Q: The target is a DUF2383 domain-containing protein from Phaeodactylibacter.

Target sequence: MTNPQEVIDALNDLLQQNVDARQGYEKARSDVEQSILESYLTDKVVQRQAFIEAITQEIITLGGSAKRETTVKGSLHHSWIDIKSALSSNDEEAVFEECVRGEKNSLKTYNKLLENTSWPASTKTMVLRQRDQIKVDLERADAMADALN

Starting binder: SEEEARDMTRIRKNLLPFLQDQLQALQNSGDTSPRTQEAIKWLQMVISRIKAKLRRAAEEAARQ

In silico complex, binder last:
């Protein structure tokens, strides 16, 4: 009886995390001058928008209501705040280090919800694909930060 | 740690061809804008550093 609502609630948690992440990447993109960083951050904004759209569609398909608002006080919404601070230093390594931290937080949330939620098969496939893309992005950001150190 | 070092070597080996493809695409684009030239120089520097780190890791592994 509560199983469908449990899935909708988990998807809304992922949705809000992705909205906050997209906003953080958008702000970071507007602050960078270096074209490779701008391109990288643009790709992250596009990816997060695609995740948001897929999650929203799954919520609607399950009969739920998507909550696309930036997170309220006490949420995980500020996992990306430090990207803004790093960009003020004009330091490419620091940008990738903050991306690593943000992607680690995203990965933890995806893994926690995958472990603790009873997903319909198609929904789980979508969430797993998004998690795997985040893991690849984390690895790339980590190697970039290391190379720039 | 040794596990972290092996993971980073694997990640660098996978990242290197991706960056080299991006560099080649920019060089082949015919775009001579200052922004594109900056990106080329930046990619060349990063690729060089990743290669140096991979070379050092191979030398260290050979001593063991």
């Amino acid at each position: 009886m509560t199983n469908p609502q449990e899935v909708i609630d988990a998807l809304n948690d992922l949705l809000q995390q992705n909205v906050d992440a997209r906003q953080g990447y958008e702000k970071a993109r507007s602050d960078v001058e270096q074209s490779i960083l701008e391109s990288y951050l643009t790709d992250k904004v596009v990816q997060r928008q695609a995740f948001i759209e897929a999650i929203t569609q799954e919520i609607i398909t399950l009969g739920g209501s998507a909550k696309r608002e930036t997170t309220v006080k006490g949420s995980l919404h500020h996992s990306w705040i430090d990207i803004k601070s790093a960009l003020s230093s004009n330091d490419e390594e620091a940008v990738f280090e903050e991306c690593v931290r943000g992607e680690k937080n995203s990965l933890k949330t995806y893994n926690k919800l995958l472990e603790n939620t009873s997903w319909p098969a198609s929904t789980k496939t979508m969430v797993l694909r998004q998690r795997d893309q985040i893991k690849v992005d984390l690895e790339r950001a980590d190697a970039m930060a290391d190379a720039l150190n | 740690s040794e596990e972290e070092a092996r993971d980073m070597t694997r990640i660098r080996k996978n990242l290197l061809p991706f960056l080299q493809d991006q560099l080649q695409a920019l060089q082949n684009s015919g775009d001579t804008s200052p922004r594109t030239q900056e990106a080329i120089k930046w990619l060349q520097m990063v690729i060089s550093r990743i290669k140096a780190k991979l070379r050092r890791a191979a030398e260290e592994a050979a001593r063991q």

The structures are models, and every verdict on whether binding rises, falls or holds steady comes from computation rather than measurement.

What does R49M do in the binder's second helix?

A: It is expected to hurt. R49 hydrogen-bonds to the backbone of the target's A147 and L148, and with methionine the binder has no reliable placement. Methionine is long but cannot donate those bonds, which may explain the loss.

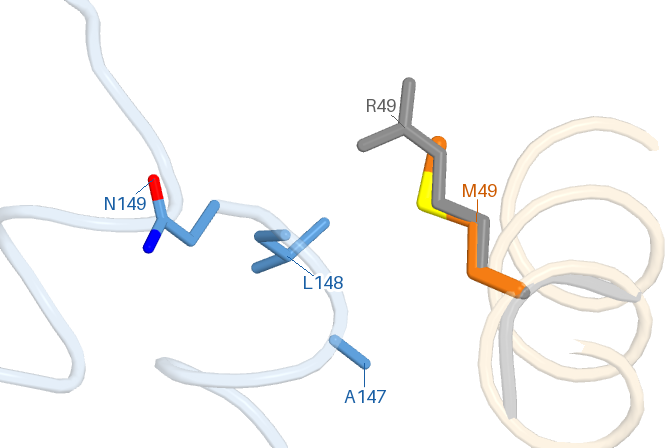
R49M is overlaid on the earlier pose near A147, L148 and N149, with the old side chain gray, the new one orange and target residues blue. The close-ups each come from a single predicted structure, whose polar contacts are dashed; a bond that most other predictions lack is treated as absent in the text.

Q: How does A39G fare, in the same helix?

A: Predicted binding is much stronger, and this design becomes the current lead. Alanine rests against the target's I36, whereas glycine only grazes Q34, S35 and I36. Glycine usually destabilizes a helix, but removing the methyl group may let this one settle more comfortably against the target.

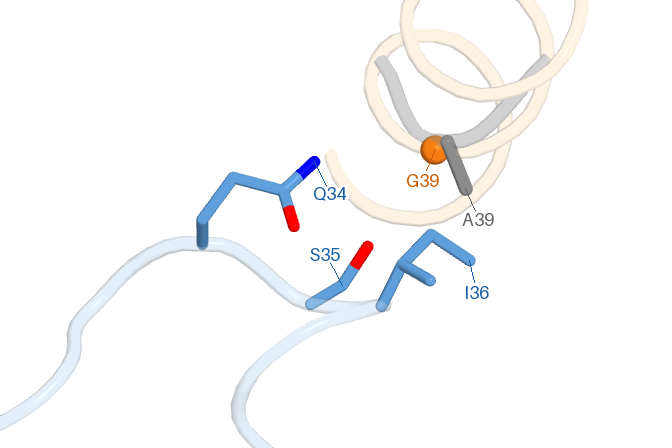
A39G is shown beside the target's Q34, S35 and I36.

Q: With G39 in place, what about L15K in the first helix?

A: Computed binding goes down sharply. L15 nestles against the target's R140, A143 and M144, and the lysine variant finds no dependable fit. The swap probably pushes a charge into a largely nonpolar patch, where it is costly to shed water.

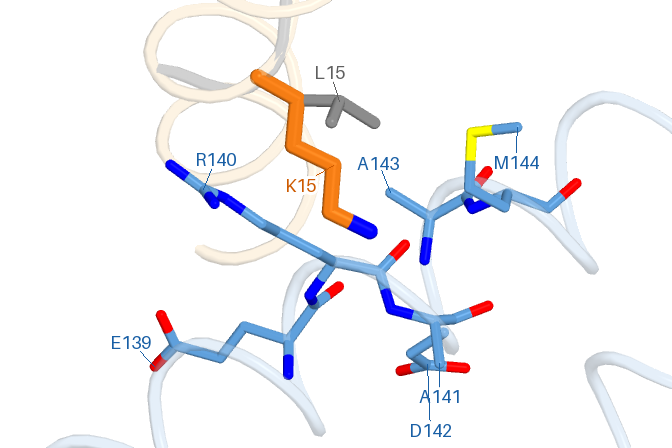
L15K is overlaid on the earlier pose beside target residues E139 through M144.

Q: And R10A, earlier in that helix?

A: Predicted binding is weaker. R10 forms a salt bridge with the target's E139, while alanine makes no lasting contact. The binder's M8 picks up a contact with the target's D146, but that apparently cannot replace the charge pair.

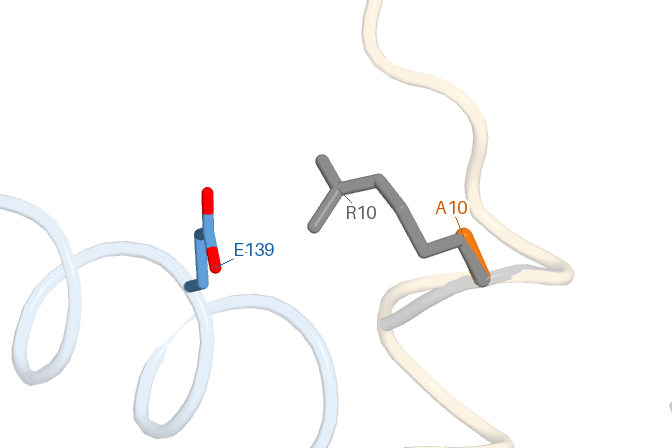
R10A is shown with the target's E139.

Q: What happens with R49V?

A: It is expected to hurt badly. In the current lead, R49 lies against the target's A147 and hydrogen-bonds to its backbone. With valine, the binding arrangement becomes uncertain. Like methionine, valine has no side-chain donor, and it is also much shorter.

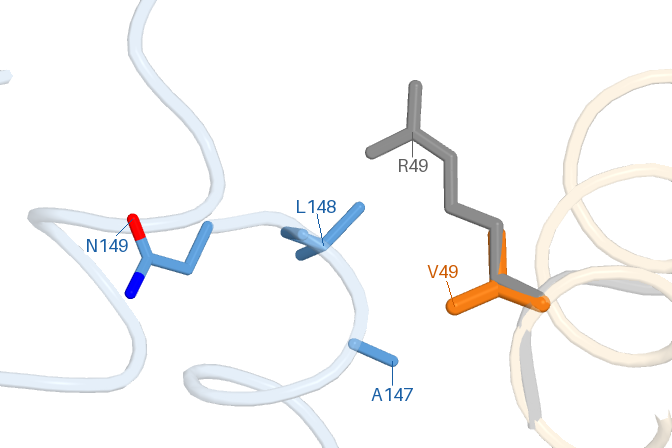
R49V is overlaid on the earlier pose near the target's A147, L148 and N149.

Q: What about K53Y, a turn further along?

A: Computed binding drops steeply. K53 leans on the target's D146 and forms a salt bridge with it, and the tyrosine design has no trustworthy placement. A rigid, neutral ring seems a poor substitute for a flexible, positive chain beside this aspartate.

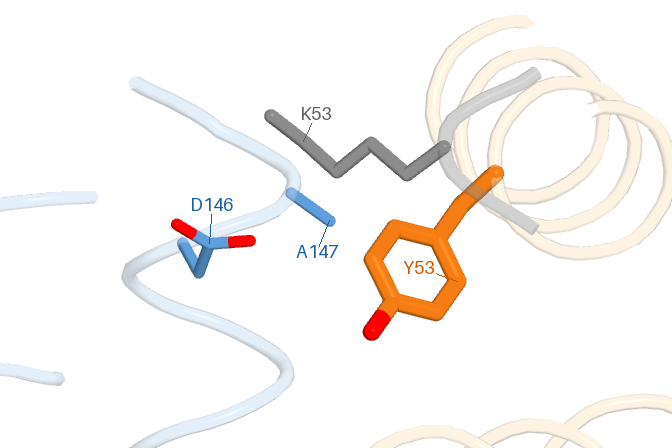
K53Y is shown beside the target's D146 and A147.

Q: How does G39N come out?

A: Predicted binding is far weaker. Glycine just brushes the target's Q34, S35 and I36, and with asparagine no convincing complex emerges. Since even alanine does worse than glycine, a shortage of room is the likely cause.

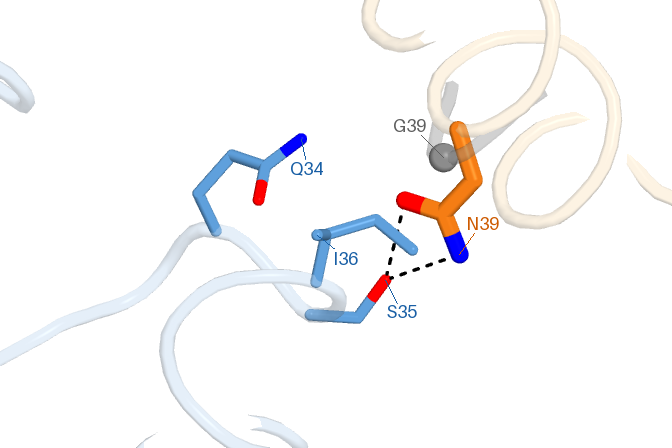
G39N is shown next to the target's Q34, S35 and I36.

Q: And V46A, in the middle of the second helix?

A: This swap is expected to hurt a great deal. V46 presses against the target's M144, and the alanine variant cannot be positioned with confidence. Trimming the valine presumably leaves a gap in the hydrophobic center of the interface.

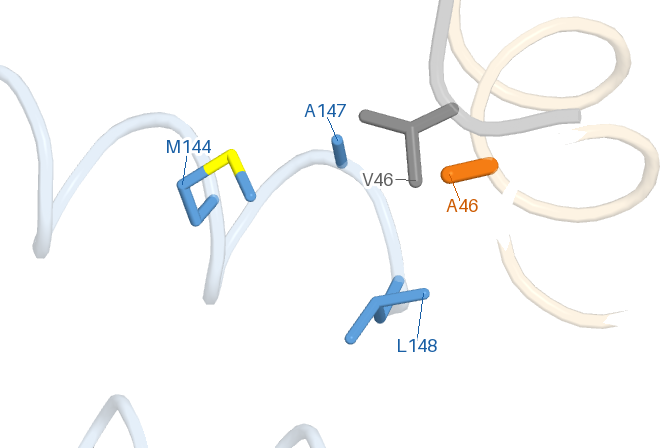
V46A is shown with the target's M144, A147 and L148.

Q: What does F18Y do in the first helix?

A: Computed binding goes up, making this the current lead. Both rings lie against the target's R140, while the binder's M45 loses its contact with the target's L148. Tyrosine's hydroxyl may suit the polar surroundings of an arginine, but no new hydrogen bond appears, so the contacts leave the gain unexplained.

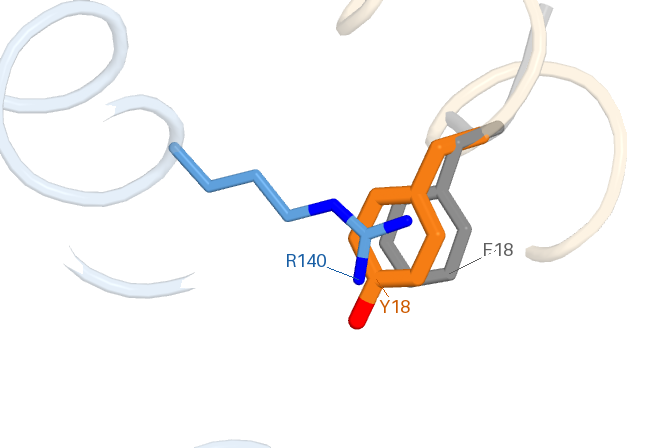
F18Y is shown beside the target's R140.

Q: Building on G39 and Y18, how does R10Y fare?

A: Predicted binding is much weaker. Tyrosine lies against the target's E139, R140 and A143 but gives up the salt bridge to E139. The binder's K53 gains a hydrogen bond to the backbone of D146, yet its M8 loses A143, its I11 loses E139, and its R12 loses a salt bridge to D146. As with alanine, the missing charge probably matters, and the ring may also displace the first helix.

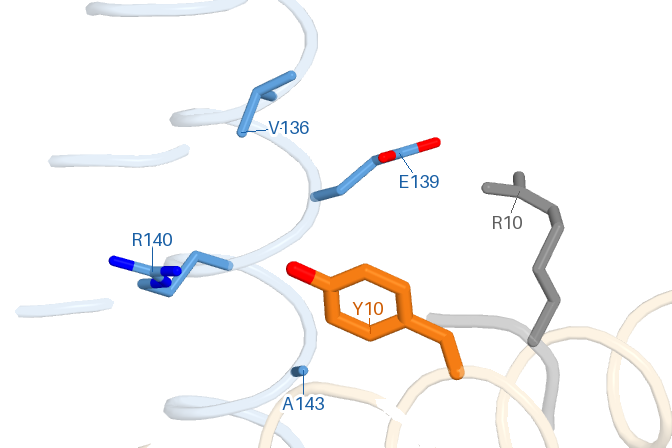
R10Y is shown among the target's V136, E139, R140 and A143.

Q: What does G39N do now that Y18 is present?

A: Again it is expected to hurt severely. Glycine's light contact with the target's Q34, S35 and I36 gives way to an uncertain placement of the binder. The tyrosine on the other helix apparently does nothing to make room here.

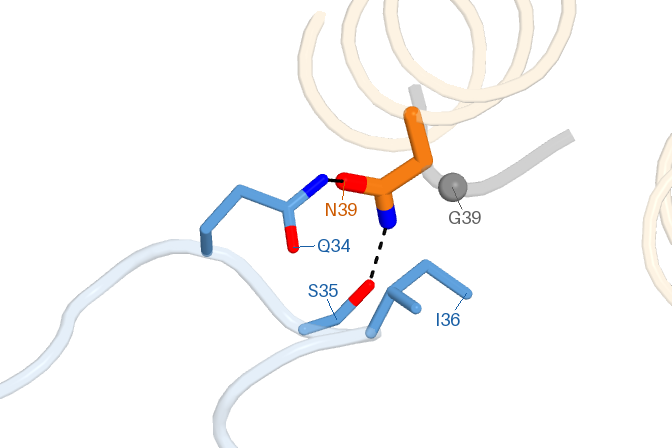
G39N is shown with the target's Q34, S35 and I36.

Q: What about L15I, R49H and K53E together?

A: Computed binding falls a long way. In the current lead, L15 meets the target's R140, A143 and M144, R49 bonds to the backbone of A147, and K53 pairs with D146. The variant has no dependable fit. Glutamate could repel D146, histidine has less reach than arginine, and isoleucine branches differently from leucine, but the blame cannot be assigned to any one swap.

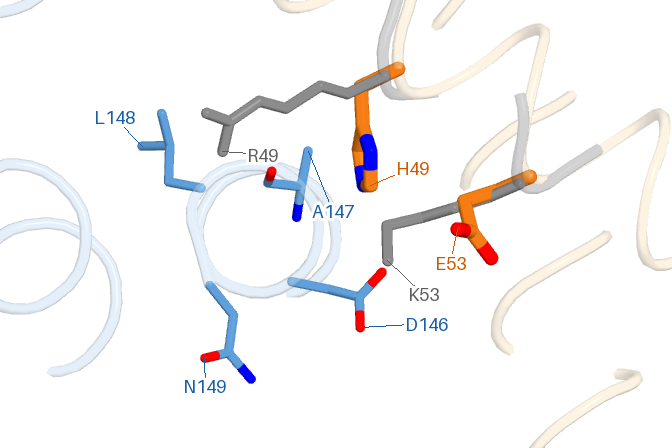
R49H and K53E are overlaid on the earlier pose near the target's D146, A147, L148 and N149.

Q: How does R35N turn out, early in the second helix?

A: Predicted binding is far weaker. R35 forms a salt bridge with the target's E38, hydrogen-bonds to the backbone of E33 and rests on S35. Asparagine is left with only a backbone hydrogen bond involving the target's S35. It seems to lack the length and charge to hold this end of the interface.

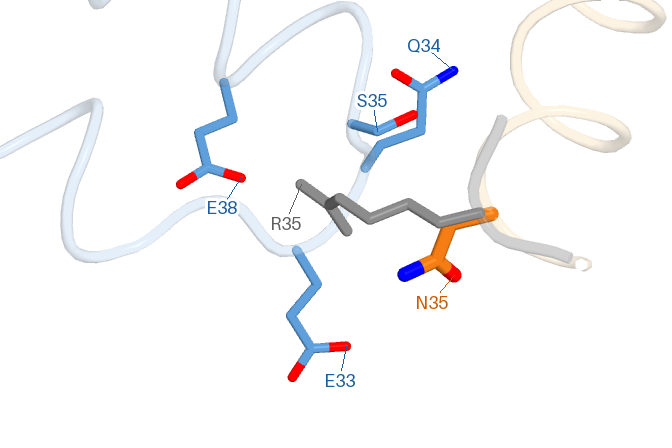
R35N is shown with the target's E33, Q34, S35 and E38.

Q: And W42F, further along that helix?

A: It is expected to help, and the design becomes the current lead. Tryptophan contacts the target's Q34, I36, E92, F96, M144 and L148. Phenylalanine keeps all but F96, and the binder's M45 regains its contact with L148. The smaller ring may let neighboring side chains fit more closely.

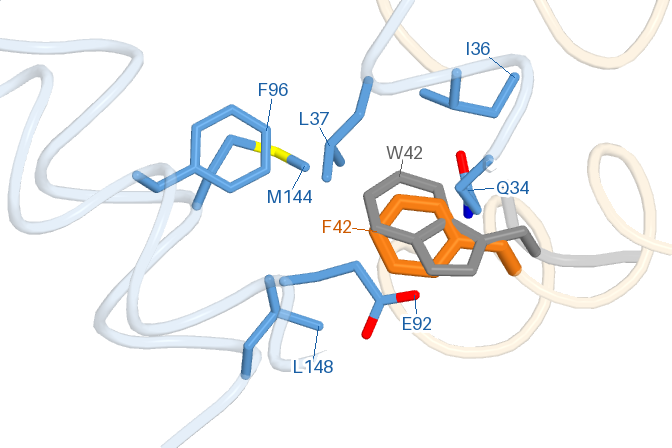
W42F is shown among the target's Q34, I36, L37, E92, F96, M144 and L148.

Q: With F42 carried forward too, what do Y18L, L26F and G39R do together?

A: Computed binding goes down heavily. Before the swaps, Y18 lies against the target's R140, L26 grazes I36, and G39 skims S35 and I36. Afterward, the binder's placement is in doubt. Arginine at 39 is a natural suspect given the asparagine results, but losing the ring at 18 or adding bulk at 26 could also contribute.

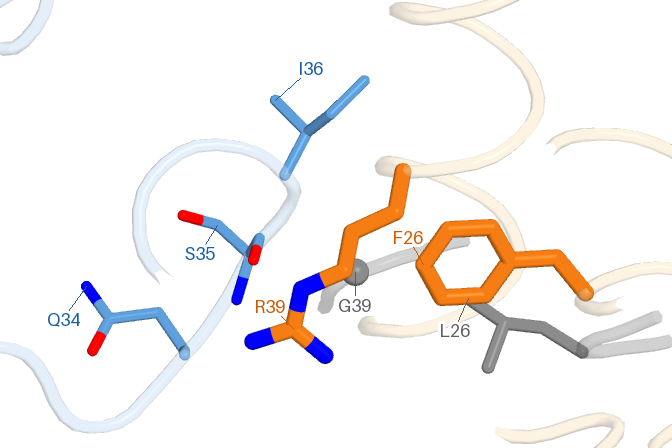
G39R and L26F are shown near the target's Q34, S35 and I36.

Q: How does R49M fare on the current lead?

A: Predicted binding is much weaker. R49 still rests on the target's A147 and bonds to its backbone, and methionine again leaves no reliable arrangement. Arginine's donor groups probably suit the exposed carbonyls at the end of this target helix, which a nonpolar chain cannot satisfy.

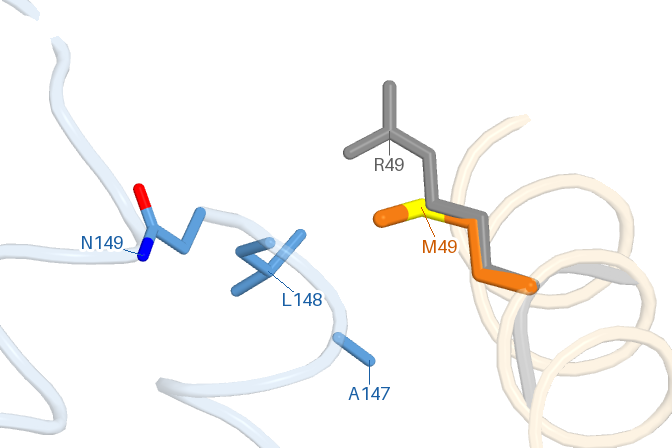
R49M is overlaid on the earlier pose beside the target's A147, L148 and N149.

Q: What about I50T, next door?

A: It is expected to hurt substantially. Isoleucine sits against the target's A147, which threonine hardly reaches. The binder's F42 also loses the target's E92, although its M8 gains D146. The smaller, more polar side chain may loosen the fit along the second helix.

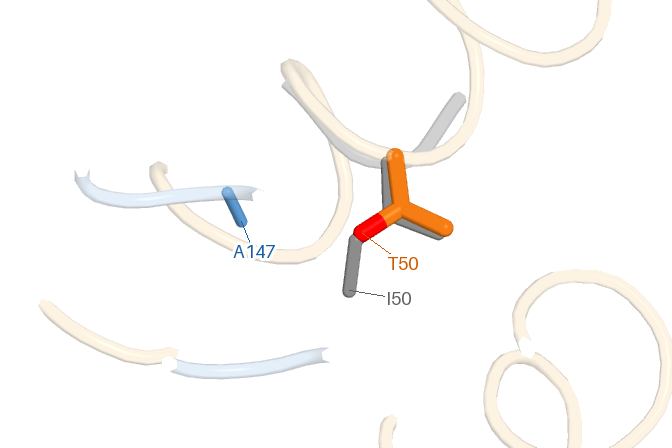
I50T is shown beside the target's A147.

Q: And I11K, D21G and I50T together?

A: Computed binding goes up, so this becomes the current lead. K11 keeps isoleucine's contact with the target's E139 and adds contact and a salt bridge with D142. Position 21 has no consistent target contact before or after, and T50 again only grazes A147. The binder's M8 gains D146, and the binder's E38 now touches and hydrogen-bonds to the target's Q34.

Since I50T alone is expected to hurt this same lead, the other swaps apparently more than compensate. The new salt bridge is a plausible reason, but no design separates I11K from D21G.

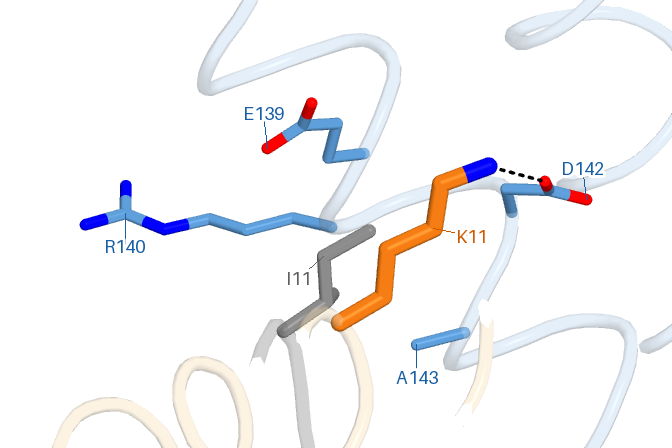
I11K is shown with the target's E139, R140, D142 and A143.

Q: Which design is best overall?

A: That last one, which carries I11K, F18Y, D21G, A39G, W42F and I50T. Its predicted binding is much stronger than the starting binder's, and its interface is modelled with confidence.

Final binder: SEEEARDMTRKRKNLLPYLQGQLQALQNSGDTSPRTQEGIKFLQMVISRTKAKLRRAAEEAARQ

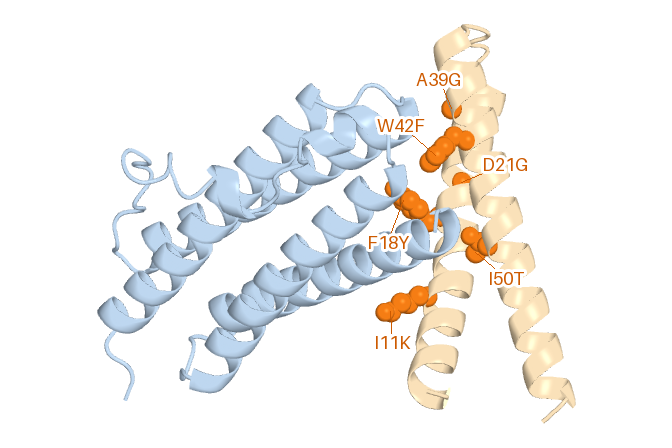
The final complex shows the target in pale blue and the binder in pale orange, with side chains that differ from the start as orange spheres.

Q: What does this target want from a binder?

A: The predictions favor a hydrophobic center surrounded by positive side chains. In the center, the binder's L15, L19 and V46 meet the target's M144, F42 and L43 meet I36, and F42 and M45 meet L148. Phenylalanine is preferred to tryptophan at 42, and tyrosine to phenylalanine at 18, beside the target's R140. Position 39 does best as glycine, probably because space is tight.

Around that center, the binder's R10 pairs with the target's E139, R12 and K53 with D146, and R35 with the target's E38, while R49 bonds to the backbone of A147. Lysine at 11 adds a pairing with D142, though its benefit is seen only alongside other swaps.

The predictions argue against removing the positive charge at 10, 35, 49 or 53, introducing one at 15, shrinking V46, or giving 39 a side chain. Threonine at 50 survives in the final design, but as a single choice the predictions favor isoleucine.